# Nanobody substitutions against a helical face of a streptococcal ABC transporter

A histidine stood out on this target, an ABC transporter from Streptococcus (the sequence may be just one domain of it). Its ring, able both to pack and to hydrogen-bond, lay on a helical face among glutamates, methionines and isoleucines. All structures and binding effects here were computed, not measured, and may be mistaken.

Target: MMNSSMKEIFLEEIDHLLSIIDKYNIKNIGPQVDELHILKEYVNTNKEMSLRDKLTIYQALFPPHGGLSDIYYWNNDIEIRKQTNETIAELTMIIANYLLER

Starting nanobody: QVQLVESGGGLVQAGGSLRLSCAASGFTGKITSMAWFRRAPGKEREFVAAIIVGDGTTFYTDSVKGRFTISRDHAKNTVSLQMNSLRPEDTAVYYCAAKTRDSVSRKVSWYWGQGTRVTVSA

The predicted pose of the binder on its target:
Amino acid sequence: MMNSSMKEIFLEEIDHLLSIIDKYNIKNIGPQVDELHILKEYVNTNKEMSLRDKLTIYQALFPPHGGLSDIYYWNNDIEIRKQTNETIAELTMIIANYLLER
Amino acid sequence: QVQLVESGGGLVQAGGSLRLSCAASGFTGKITSMAWFRRAPGKEREFVAAIIVGDGTTFYTDSVKGRFTISRDHAKNTVSLQMNSLRPEDTAVYYCAAKTRDSVSRKVSWYWGQGTRVTVSA
Repeated sequence: MMNSSMKEIFLEEIDHLLSIIDKYNIKNIGPQVDELHILKEYVNTNKEMSLRDKLTIYQALFPPHGGLSDIYYWNNDIEIRKQTNETIAELTMIIANYLLER
Repeated sequence: QVQLVESGGGLVQAGGSLRLSCAASGFTGKITSMAWFRRAPGKEREFVAAIIVGDGTTFYTDSVKGRFTISRDHAKNTVSLQMNSLRPEDTAVYYCAAKTRDSVSRKVSWYWGQGTRVTVSA
């Protein structure tokens, strides 16, 4: 369970993922971007989310095909490619863990 | 055994500077971010600054932006907080924290240090 001081870090992590998506023009995830904003609203307003709410958001962000898990950034510079994709993977994992937490 | 050990706290006059350090050891999972929190007497613990280990992105609470700088030495697994232009309202116990992700279970956990006291006198 996230306390109020940890909430600020989580909001920044969501914003960082959104900024990466925008900066690199990641395509075919418009519905997921919308759902990330919905998640931010729940977190920002300190609303208690039911298990059903969390699972609904999770399923929208991580569908069986596509979604946040399928994001891959290509760059000819292997270090930029590795660093960027590792950051995306960690941010999406953090969001997934929050939503799957009982 | 997991340990976070803060150092560098002390007494300083308003307008002065301090540098806090935090050494992390005994972690078996991946450290994904490191952070500083603080607790002033009679108040709740509040977020101060964080750094994402991956791309090194930093975040700060509004009241410390431009005055505090978080940085990380990956080789030594340490995080530092450079605190400049200190004010009496910065007086608090400062806690180091690390967020980890277990590679097998994928569980995210927070670990906390014991804290280091910073007192800023007028």

Numbering is sequential along each chain, not an antibody scheme. Initially, the binder's CDR2 surrounded that histidine, target His16, while CDR1 and CDR3 reached target Glu90. Framework aromatics and part of CDR3 covered target Met6 and Ile9. Each round modified the running best and was compared with it.

## CDR2 and CDR3 across the target helices

Round 1 combined D55G in CDR2 with R106L in CDR3. Put simply, the pair was predicted to make this binder stick far less tightly. Binder Asp55 had hydrogen-bonded to target His16, rested against Gln83 and Thr87, and made a backbone hydrogen bond with Thr87. Binder Arg106 had leaned on target Met93. The variant could not be placed reliably. Glycine has no side chain to replace aspartate's, but either substitution could have caused the loss, and neither was kept.

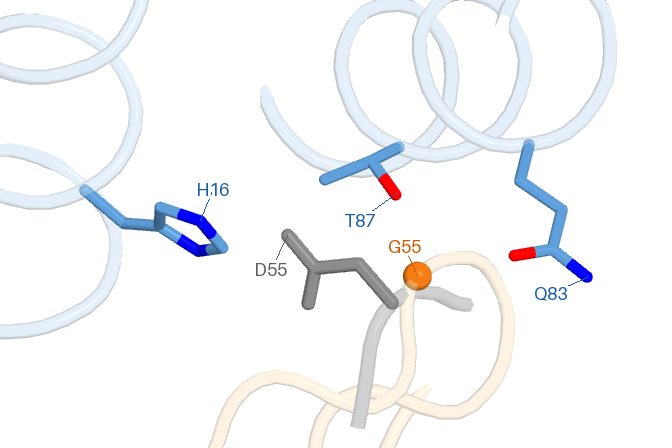
D55G beside target His16, Gln83 and Thr87, with the old side chain gray, the new residue orange and target residues blue. Dashes in these pictures mark polar contacts in a single prediction; a bond that most other predictions lack is treated as absent in the text.

Round 2 tried W110M in CDR3, and predicted affinity fell sharply relative to the running best. Binder Trp110 had lain against target Met6 and Ile9, and with methionine no dependable binding arrangement emerged. Methionine is also hydrophobic, so the likely problem was shape: a thin, flexible chain covers less surface than a broad indole ring.

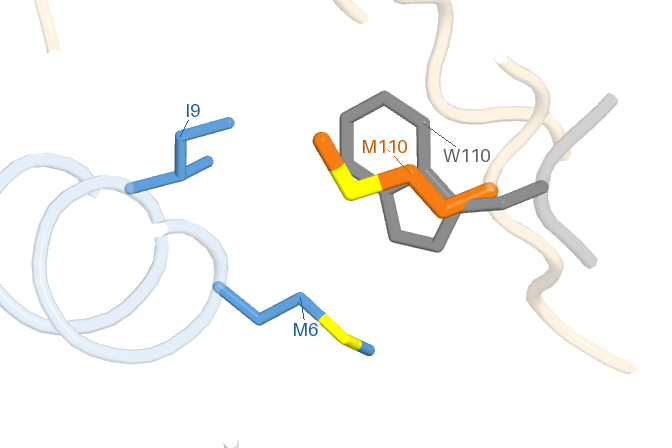
W110M with target Met6 and Ile9.

Round 3 made R101G in CDR3, which probably improved binding, by a large predicted margin. Binder Arg101 had formed a salt bridge with target Glu90 and packed against Met93, whereas glycine only grazed Met93. Those losses did not explain a gain. Perhaps stripping water from the arginine and holding it still cost more than the salt bridge repaid. R101G was carried forward.

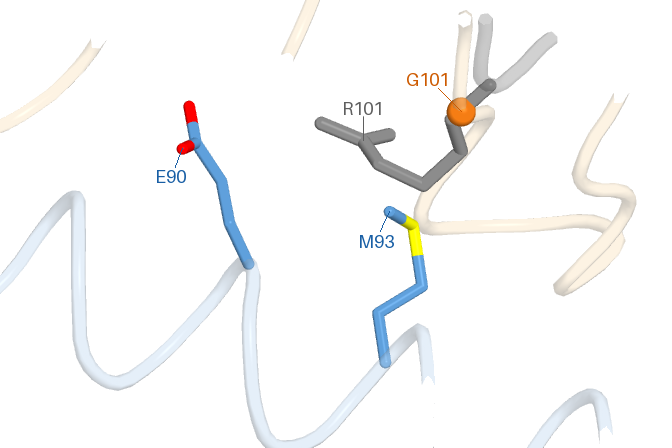
R101G with target Glu90 and Met93.

Round 4 tested K107L in CDR3, and the model suggested that it greatly hindered recognition of the target. Binder Lys107 had only brushed target Asn97, yet the leucine variant had no reliable placement. So faint a contact did not account for the result, and lysine stayed.

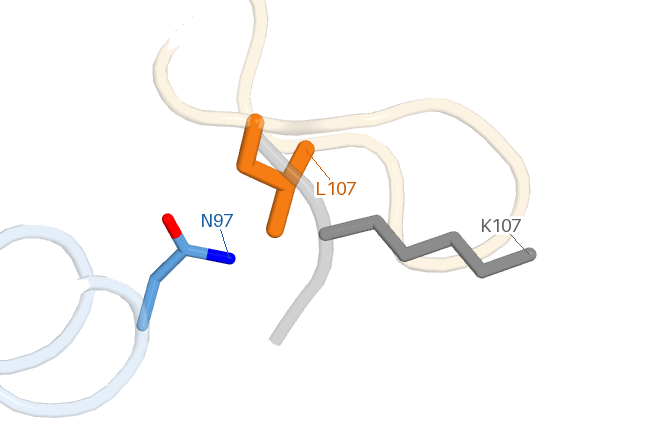
K107L overlaid on the earlier design's pose, near target Asn97.

Round 5 paired K99Q with S105T, both in CDR3. In short, they were predicted to make the binder hold on more tightly. Binder Gln99 replaced lysine's salt bridge to target Glu13 with a hydrogen bond and still packed against target Ile94. Binder position 105 had no persistent contact before or after.

Elsewhere, binder Lys30 gained packing with target Glu90, binder Thr32 met target Ile94, and binder Ser33 hydrogen-bonded to target Glu13. Binder Phe47, Phe59 and Thr61 lost contacts with target Ser5, His16 and Glu8, respectively. A neutral amide may have satisfied the glutamate at a lower desolvation cost, but neither substitution was tested alone. Both joined the running best.

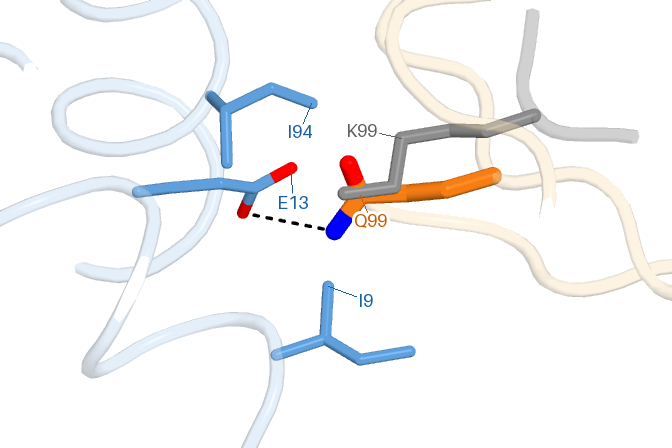
K99Q with target Ile9, Glu13 and Ile94.

## The histidine, its neighbours and the CDR3 edge

Round 6 introduced I52T and F59L in CDR2, and modelled affinity dropped far below that of the running best. Binder Ile52 had packed against target His16, and binder Phe59 against target Glu12. No trustworthy pose was found for the variant. Both substitutions reduced nonpolar surface, which plausibly loosened the fit along this helix, although their effects could not be separated.

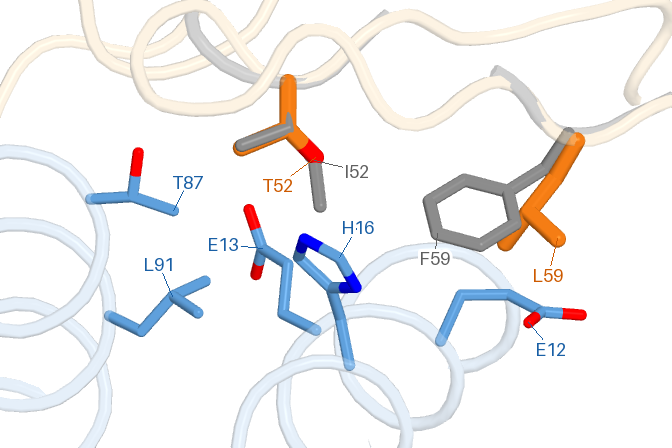
I52T and F59L overlaid on the earlier design's pose, with target Glu12, Glu13, His16, Thr87 and Leu91.

Round 7 combined G54R in CDR2 with G101L in CDR3, which probably impaired binding, and severely so in the prediction. Binder Gly54 had made a backbone hydrogen bond with target Glu90. Arginine instead lay against target Glu86, Thr87 and Glu90 and formed salt bridges with both glutamates. Binder Leu101 packed against target Glu90 and Met93, where glycine had made only glancing contacts.

However, binder Asp55 lost its packing and backbone hydrogen bond with target Thr87, and binder Lys30 lost its packing with target Glu90. The added contacts may have come at the expense of better ones, and the pair was dropped.

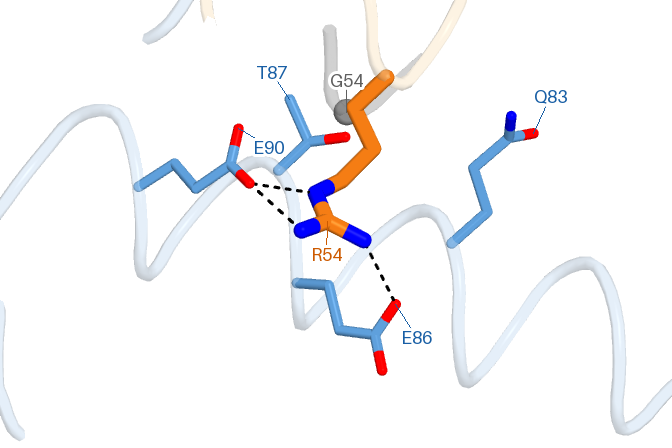
G54R with target Gln83, Glu86, Thr87 and Glu90.

Round 8 applied K107L to the updated CDR3, and the model indicated much poorer recognition. Binder Lys107 had skimmed target Asn97 and Glu101, and the variant again lacked a dependable pose. Lysine may have suited a watery edge better than leucine, but the contacts left the size of the effect unexplained.

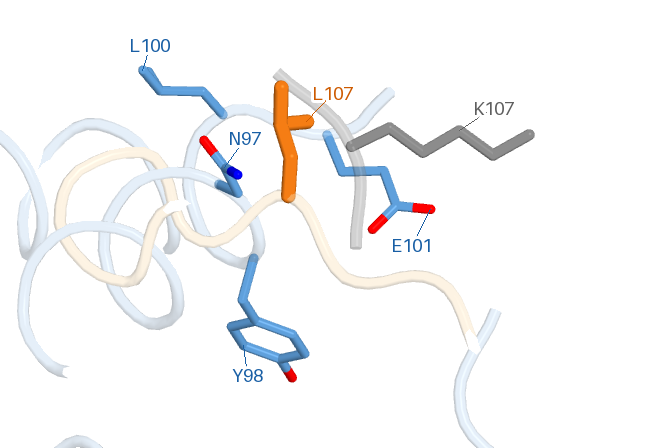
K107L overlaid on the earlier design's pose, with target Asn97, Tyr98, Leu100 and Glu101.

Round 9 tried G54Q in CDR2. Put simply, it was expected to make the binder stick less tightly. In place of glycine's backbone hydrogen bond with target Glu90, glutamine made one with target Gln83, hydrogen-bonded to Glu86 and packed against Glu86 and Thr87. Binder Asp55 again lost its backbone bond with target Thr87, suggesting that a side chain at binder position 54 disturbed its neighbour.

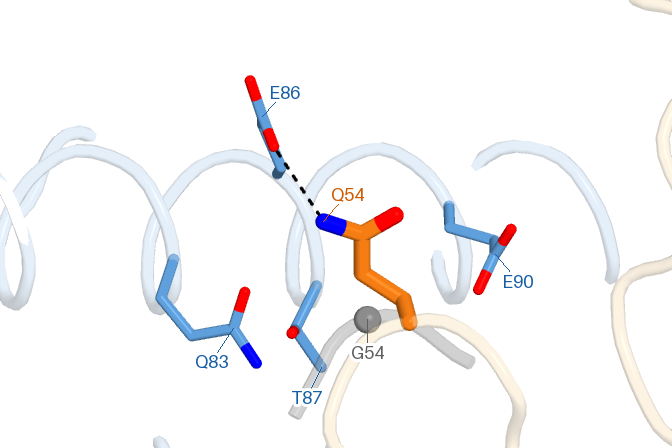
G54Q with target Gln83, Glu86, Thr87 and Glu90.

Round 10 made T57D in CDR2, and computed affinity fell steeply against the running best. Binder Thr57 had both packed against target His16 and hydrogen-bonded to it, while the aspartate variant could not be positioned with confidence. An extra negative charge was plausibly unwelcome beside a target helix bearing Glu12 and Glu13.

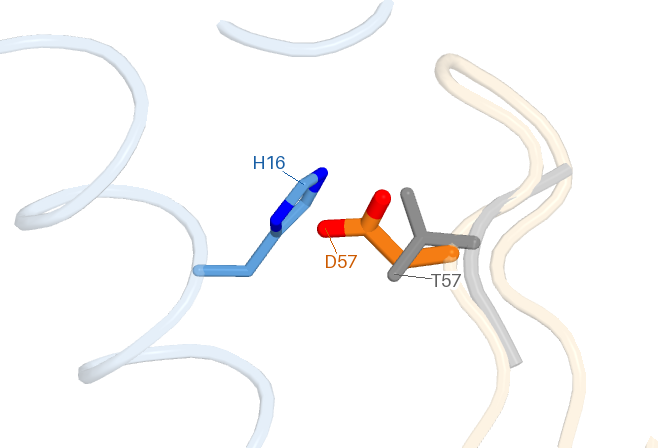
T57D overlaid on the earlier design's pose, beside target His16.

Round 11 tested T57Y at the same position, which according to the model probably improved binding. Tyrosine gave up threonine's hydrogen bond to target His16 but kept the packing, and its aromatic ring may have offered the histidine a broader surface.

Binder Phe37 also gained packing with target Met6, binder Thr61 regained its hydrogen bond to target Glu8, and binder Arg106 made a backbone hydrogen bond with target Asn97. The contacts that binder Lys30, Thr32 and Ser33 had picked up in round 5 disappeared, so the benefit may not have been purely local. T57Y was carried forward.

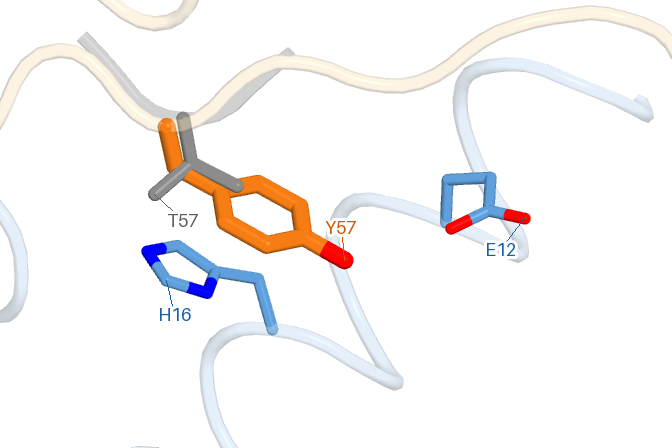
T57Y with target Glu12 and His16.

Round 12 put K107L into this new running best, and the model suggested that it hindered recognition. Binder Lys107 had made only slight contact with target Asn97, whereas leucine packed against target Arg102. The predicted penalty was milder than before, but the new contact apparently did not replace whatever lysine contributed.

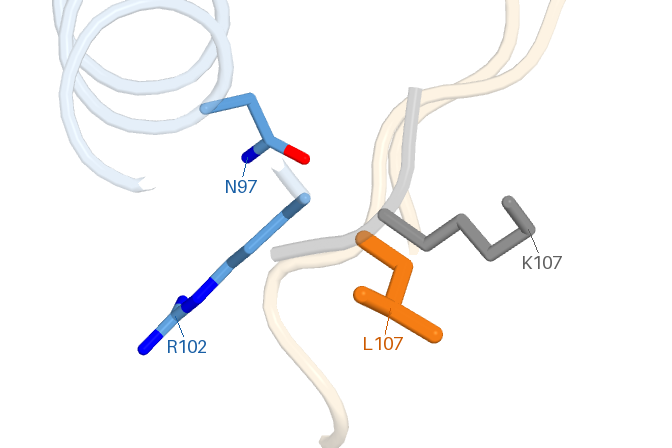
K107L with target Asn97 and Arg102.

## The nonpolar patches and the glutamate rim

Round 13 paired D55T in CDR2 with V108F in CDR3. In plain terms, the binder was predicted to hold the target far less tightly. Binder Asp55 had packed and hydrogen-bonded with target His16 and Thr87, while binder Val108 had nestled against target Ile94 and Asn97. The variant had no reliable pose. Losing the carboxylate, crowding a phenyl ring into valine's space, or both could have been responsible.

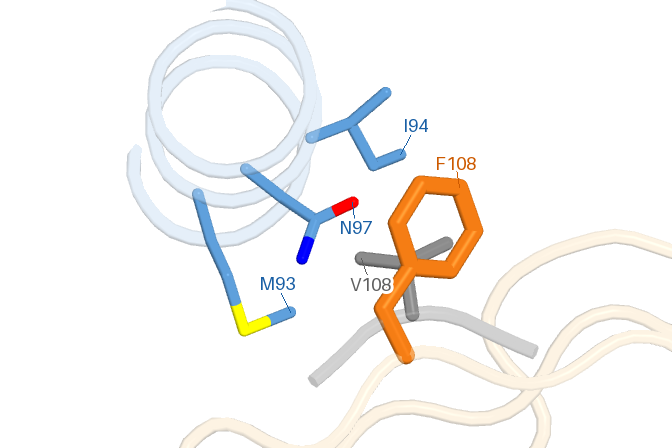
V108F overlaid on the earlier design's pose, with target Met93, Ile94 and Asn97.

Round 14 combined I52Y in CDR2 with W110L in CDR3, and predicted affinity ended far below the running best. Binder Tyr52 kept isoleucine's contact with target His16, added Thr87 and Leu91, and hydrogen-bonded to target Glu90. Binder Leu110 scarcely reached target Met6, where tryptophan had covered both Met6 and Ile9.

Binder Phe37 and Gln99 also lost their packing with target Met6 and Ile94, respectively, and binder Asp55 lost its backbone bond with target Thr87. Poorer coverage of the nonpolar patch would fit round 2, though the bulkier tyrosine may also have displaced CDR2.

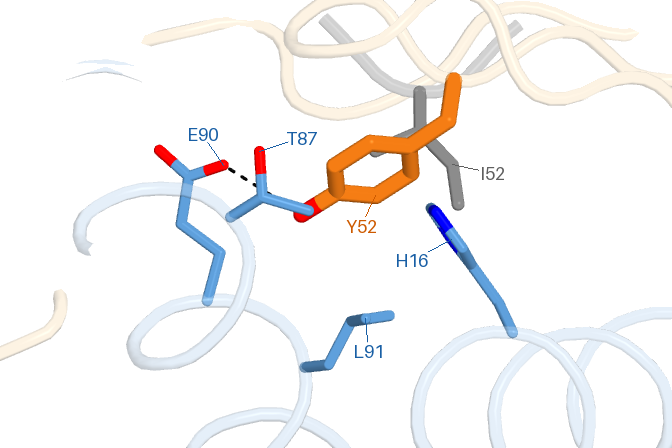
I52Y with target His16, Thr87, Glu90 and Leu91.

Round 15 made T32V in CDR1, which by the prediction probably made little difference to binding. Valine, similar in shape to threonine, packed against target Glu90 just as threonine had, so the hydroxyl seemed dispensable. Binder Phe37 lost contact with target Ile9, and binder Ile52 with target His16, at no evident net cost. The running best kept threonine.

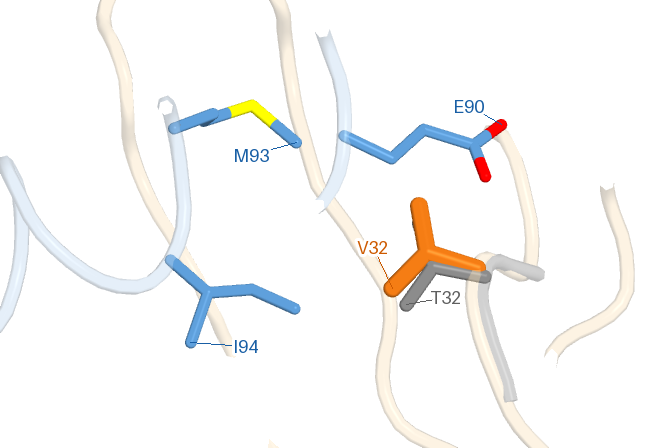
T32V with target Glu90, Met93 and Ile94.

Round 16 tried G101L alone in CDR3, and the model suggested that recognition was essentially unaffected. Leucine packed against target Met93, which glycine had only grazed. Binder Lys30 and Asp55 gained packing with target Glu90 and Gln83, respectively. There was apparently room here, so bulk alone was unlikely to have been arginine's drawback. The result also pointed toward G54R as the trouble in round 7, although the background had since changed. Glycine stayed.

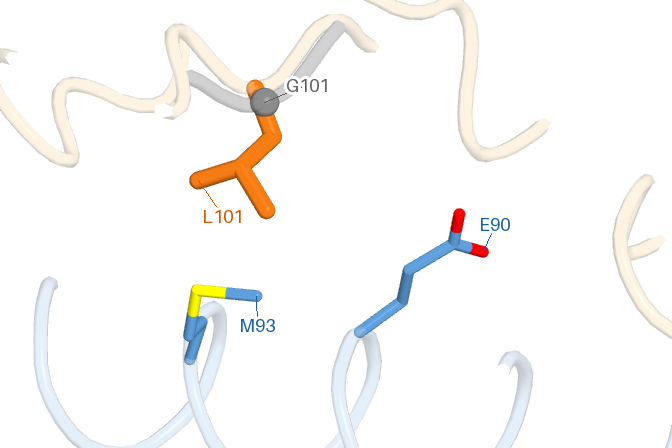
G101L with target Glu90 and Met93.

## The CDR2 turn between the helices

Round 17 introduced D55K in CDR2. Put simply, it was predicted to make the binder stick much less tightly. Binder Asp55 had linked target His16 and Thr87, and the lysine variant could not be placed dependably. Lysine is longer, oppositely charged and unable to accept a hydrogen bond through its charged amine. This single substitution supported the idea that a short acceptor suited the spot beside the histidine.

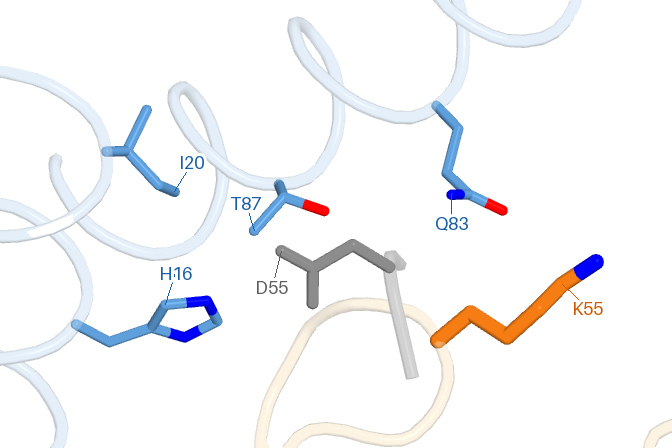
D55K with target His16, Ile20, Gln83 and Thr87.

Round 18 paired M34T in CDR1 with Y57T in CDR2, and modelled affinity fell heavily relative to the running best. Binder Thr57 kept the packing with target His16 and recovered its hydrogen bond, while binder Ala50 and Asp55 gained packing with target Ile9 and Gln83, respectively. Binder position 34 had no lasting target contact either way, so the contacts did not explain the drop. Undoing T57Y presumably contributed, and replacing a methionine that usually points into the nanobody core may have too.

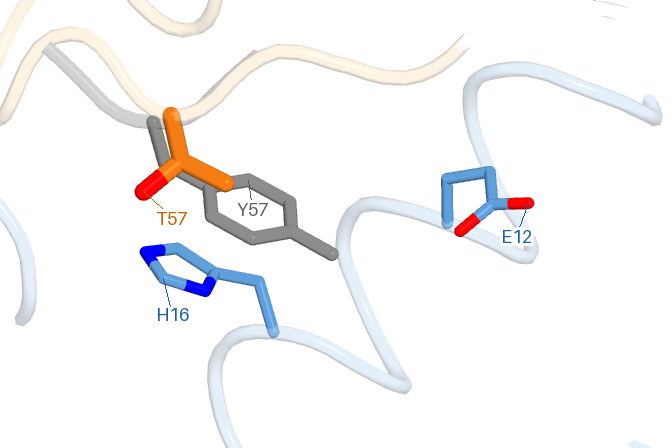
Y57T with target Glu12 and His16.

Round 19 tested G54Y in CDR2, which the model indicated probably impaired binding. Glycine had lightly touched target Gln83, Thr87 and Glu90, whereas tyrosine packed against target Glu86, Thr87 and Glu90. Binder Glu44 gained a hydrogen bond to target Ser4, and binder Asp55 gained packing with target Gln83. Against that, binder Lys30 lost its salt bridges to target Glu86 and Glu90. Binder Asp55 also lost its backbone bond with target Thr87, as it had with every replacement of binder Gly54, a plausible common cause. Glycine was retained.

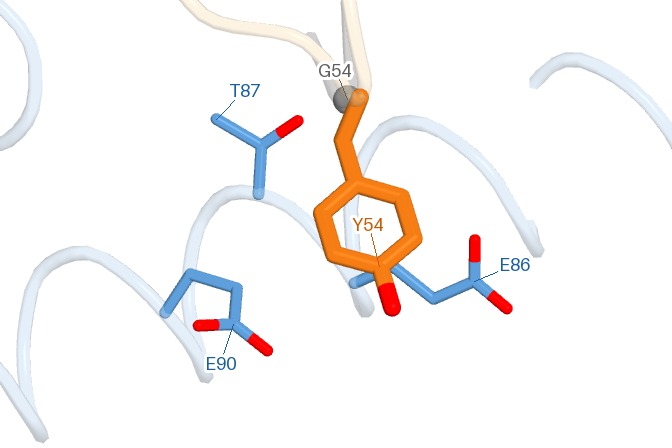
G54Y with target Glu86, Thr87 and Glu90.

## The whole interface

The overall best was the round 11 design, carrying T57Y, K99Q, R101G and S105T. It was predicted to bind far better than the start, and its interface was modelled with confidence.

Final nanobody: QVQLVESGGGLVQAGGSLRLSCAASGFTGKITSMAWFRRAPGKEREFVAAIIVGDGYTFYTDSVKGRFTISRDHAKNTVSLQMNSLRPEDTAVYYCAAQTGDSVTRKVSWYWGQGTRVTVSA

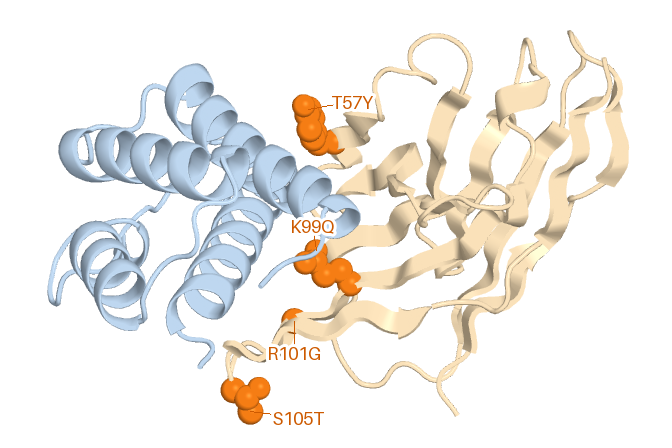
The whole final complex, with the target pale blue, the binder pale orange and the side chains that differ from the start as orange spheres.

Around target His16, the predictions favored aspartate at binder position 55 and tyrosine at 57, where threonine did worse and aspartate far worse. They favored glycine at binder position 54, apparently to preserve the neighbouring backbone bond with target Thr87. Nonpolar binder Ile52 and Phe59 looked worth keeping, though they were changed only in paired substitutions.

Over target Met6 and Ile9, the predictions favored the broad ring of binder Trp110, accompanied by framework Phe37, Phe47 and Trp112, which were never varied. Near target Glu13 and Ile94, the preferred design had neutral, polar Gln99 and compact Val108, both judged only in pairs. Binder position 101 did well with glycine or leucine, and position 32 accepted threonine or valine, beside a Lys30 that paired with target Glu86 and Glu90.

On the binder, the predictions argued against shrinking Trp110, reversing the charge of Asp55, enlarging Gly54 or swapping Lys107 for leucine. They also gave no support to adding positive charge merely because this face was acidic: designs with arginine at binder position 54 or 101 formed salt bridges and still fared worse.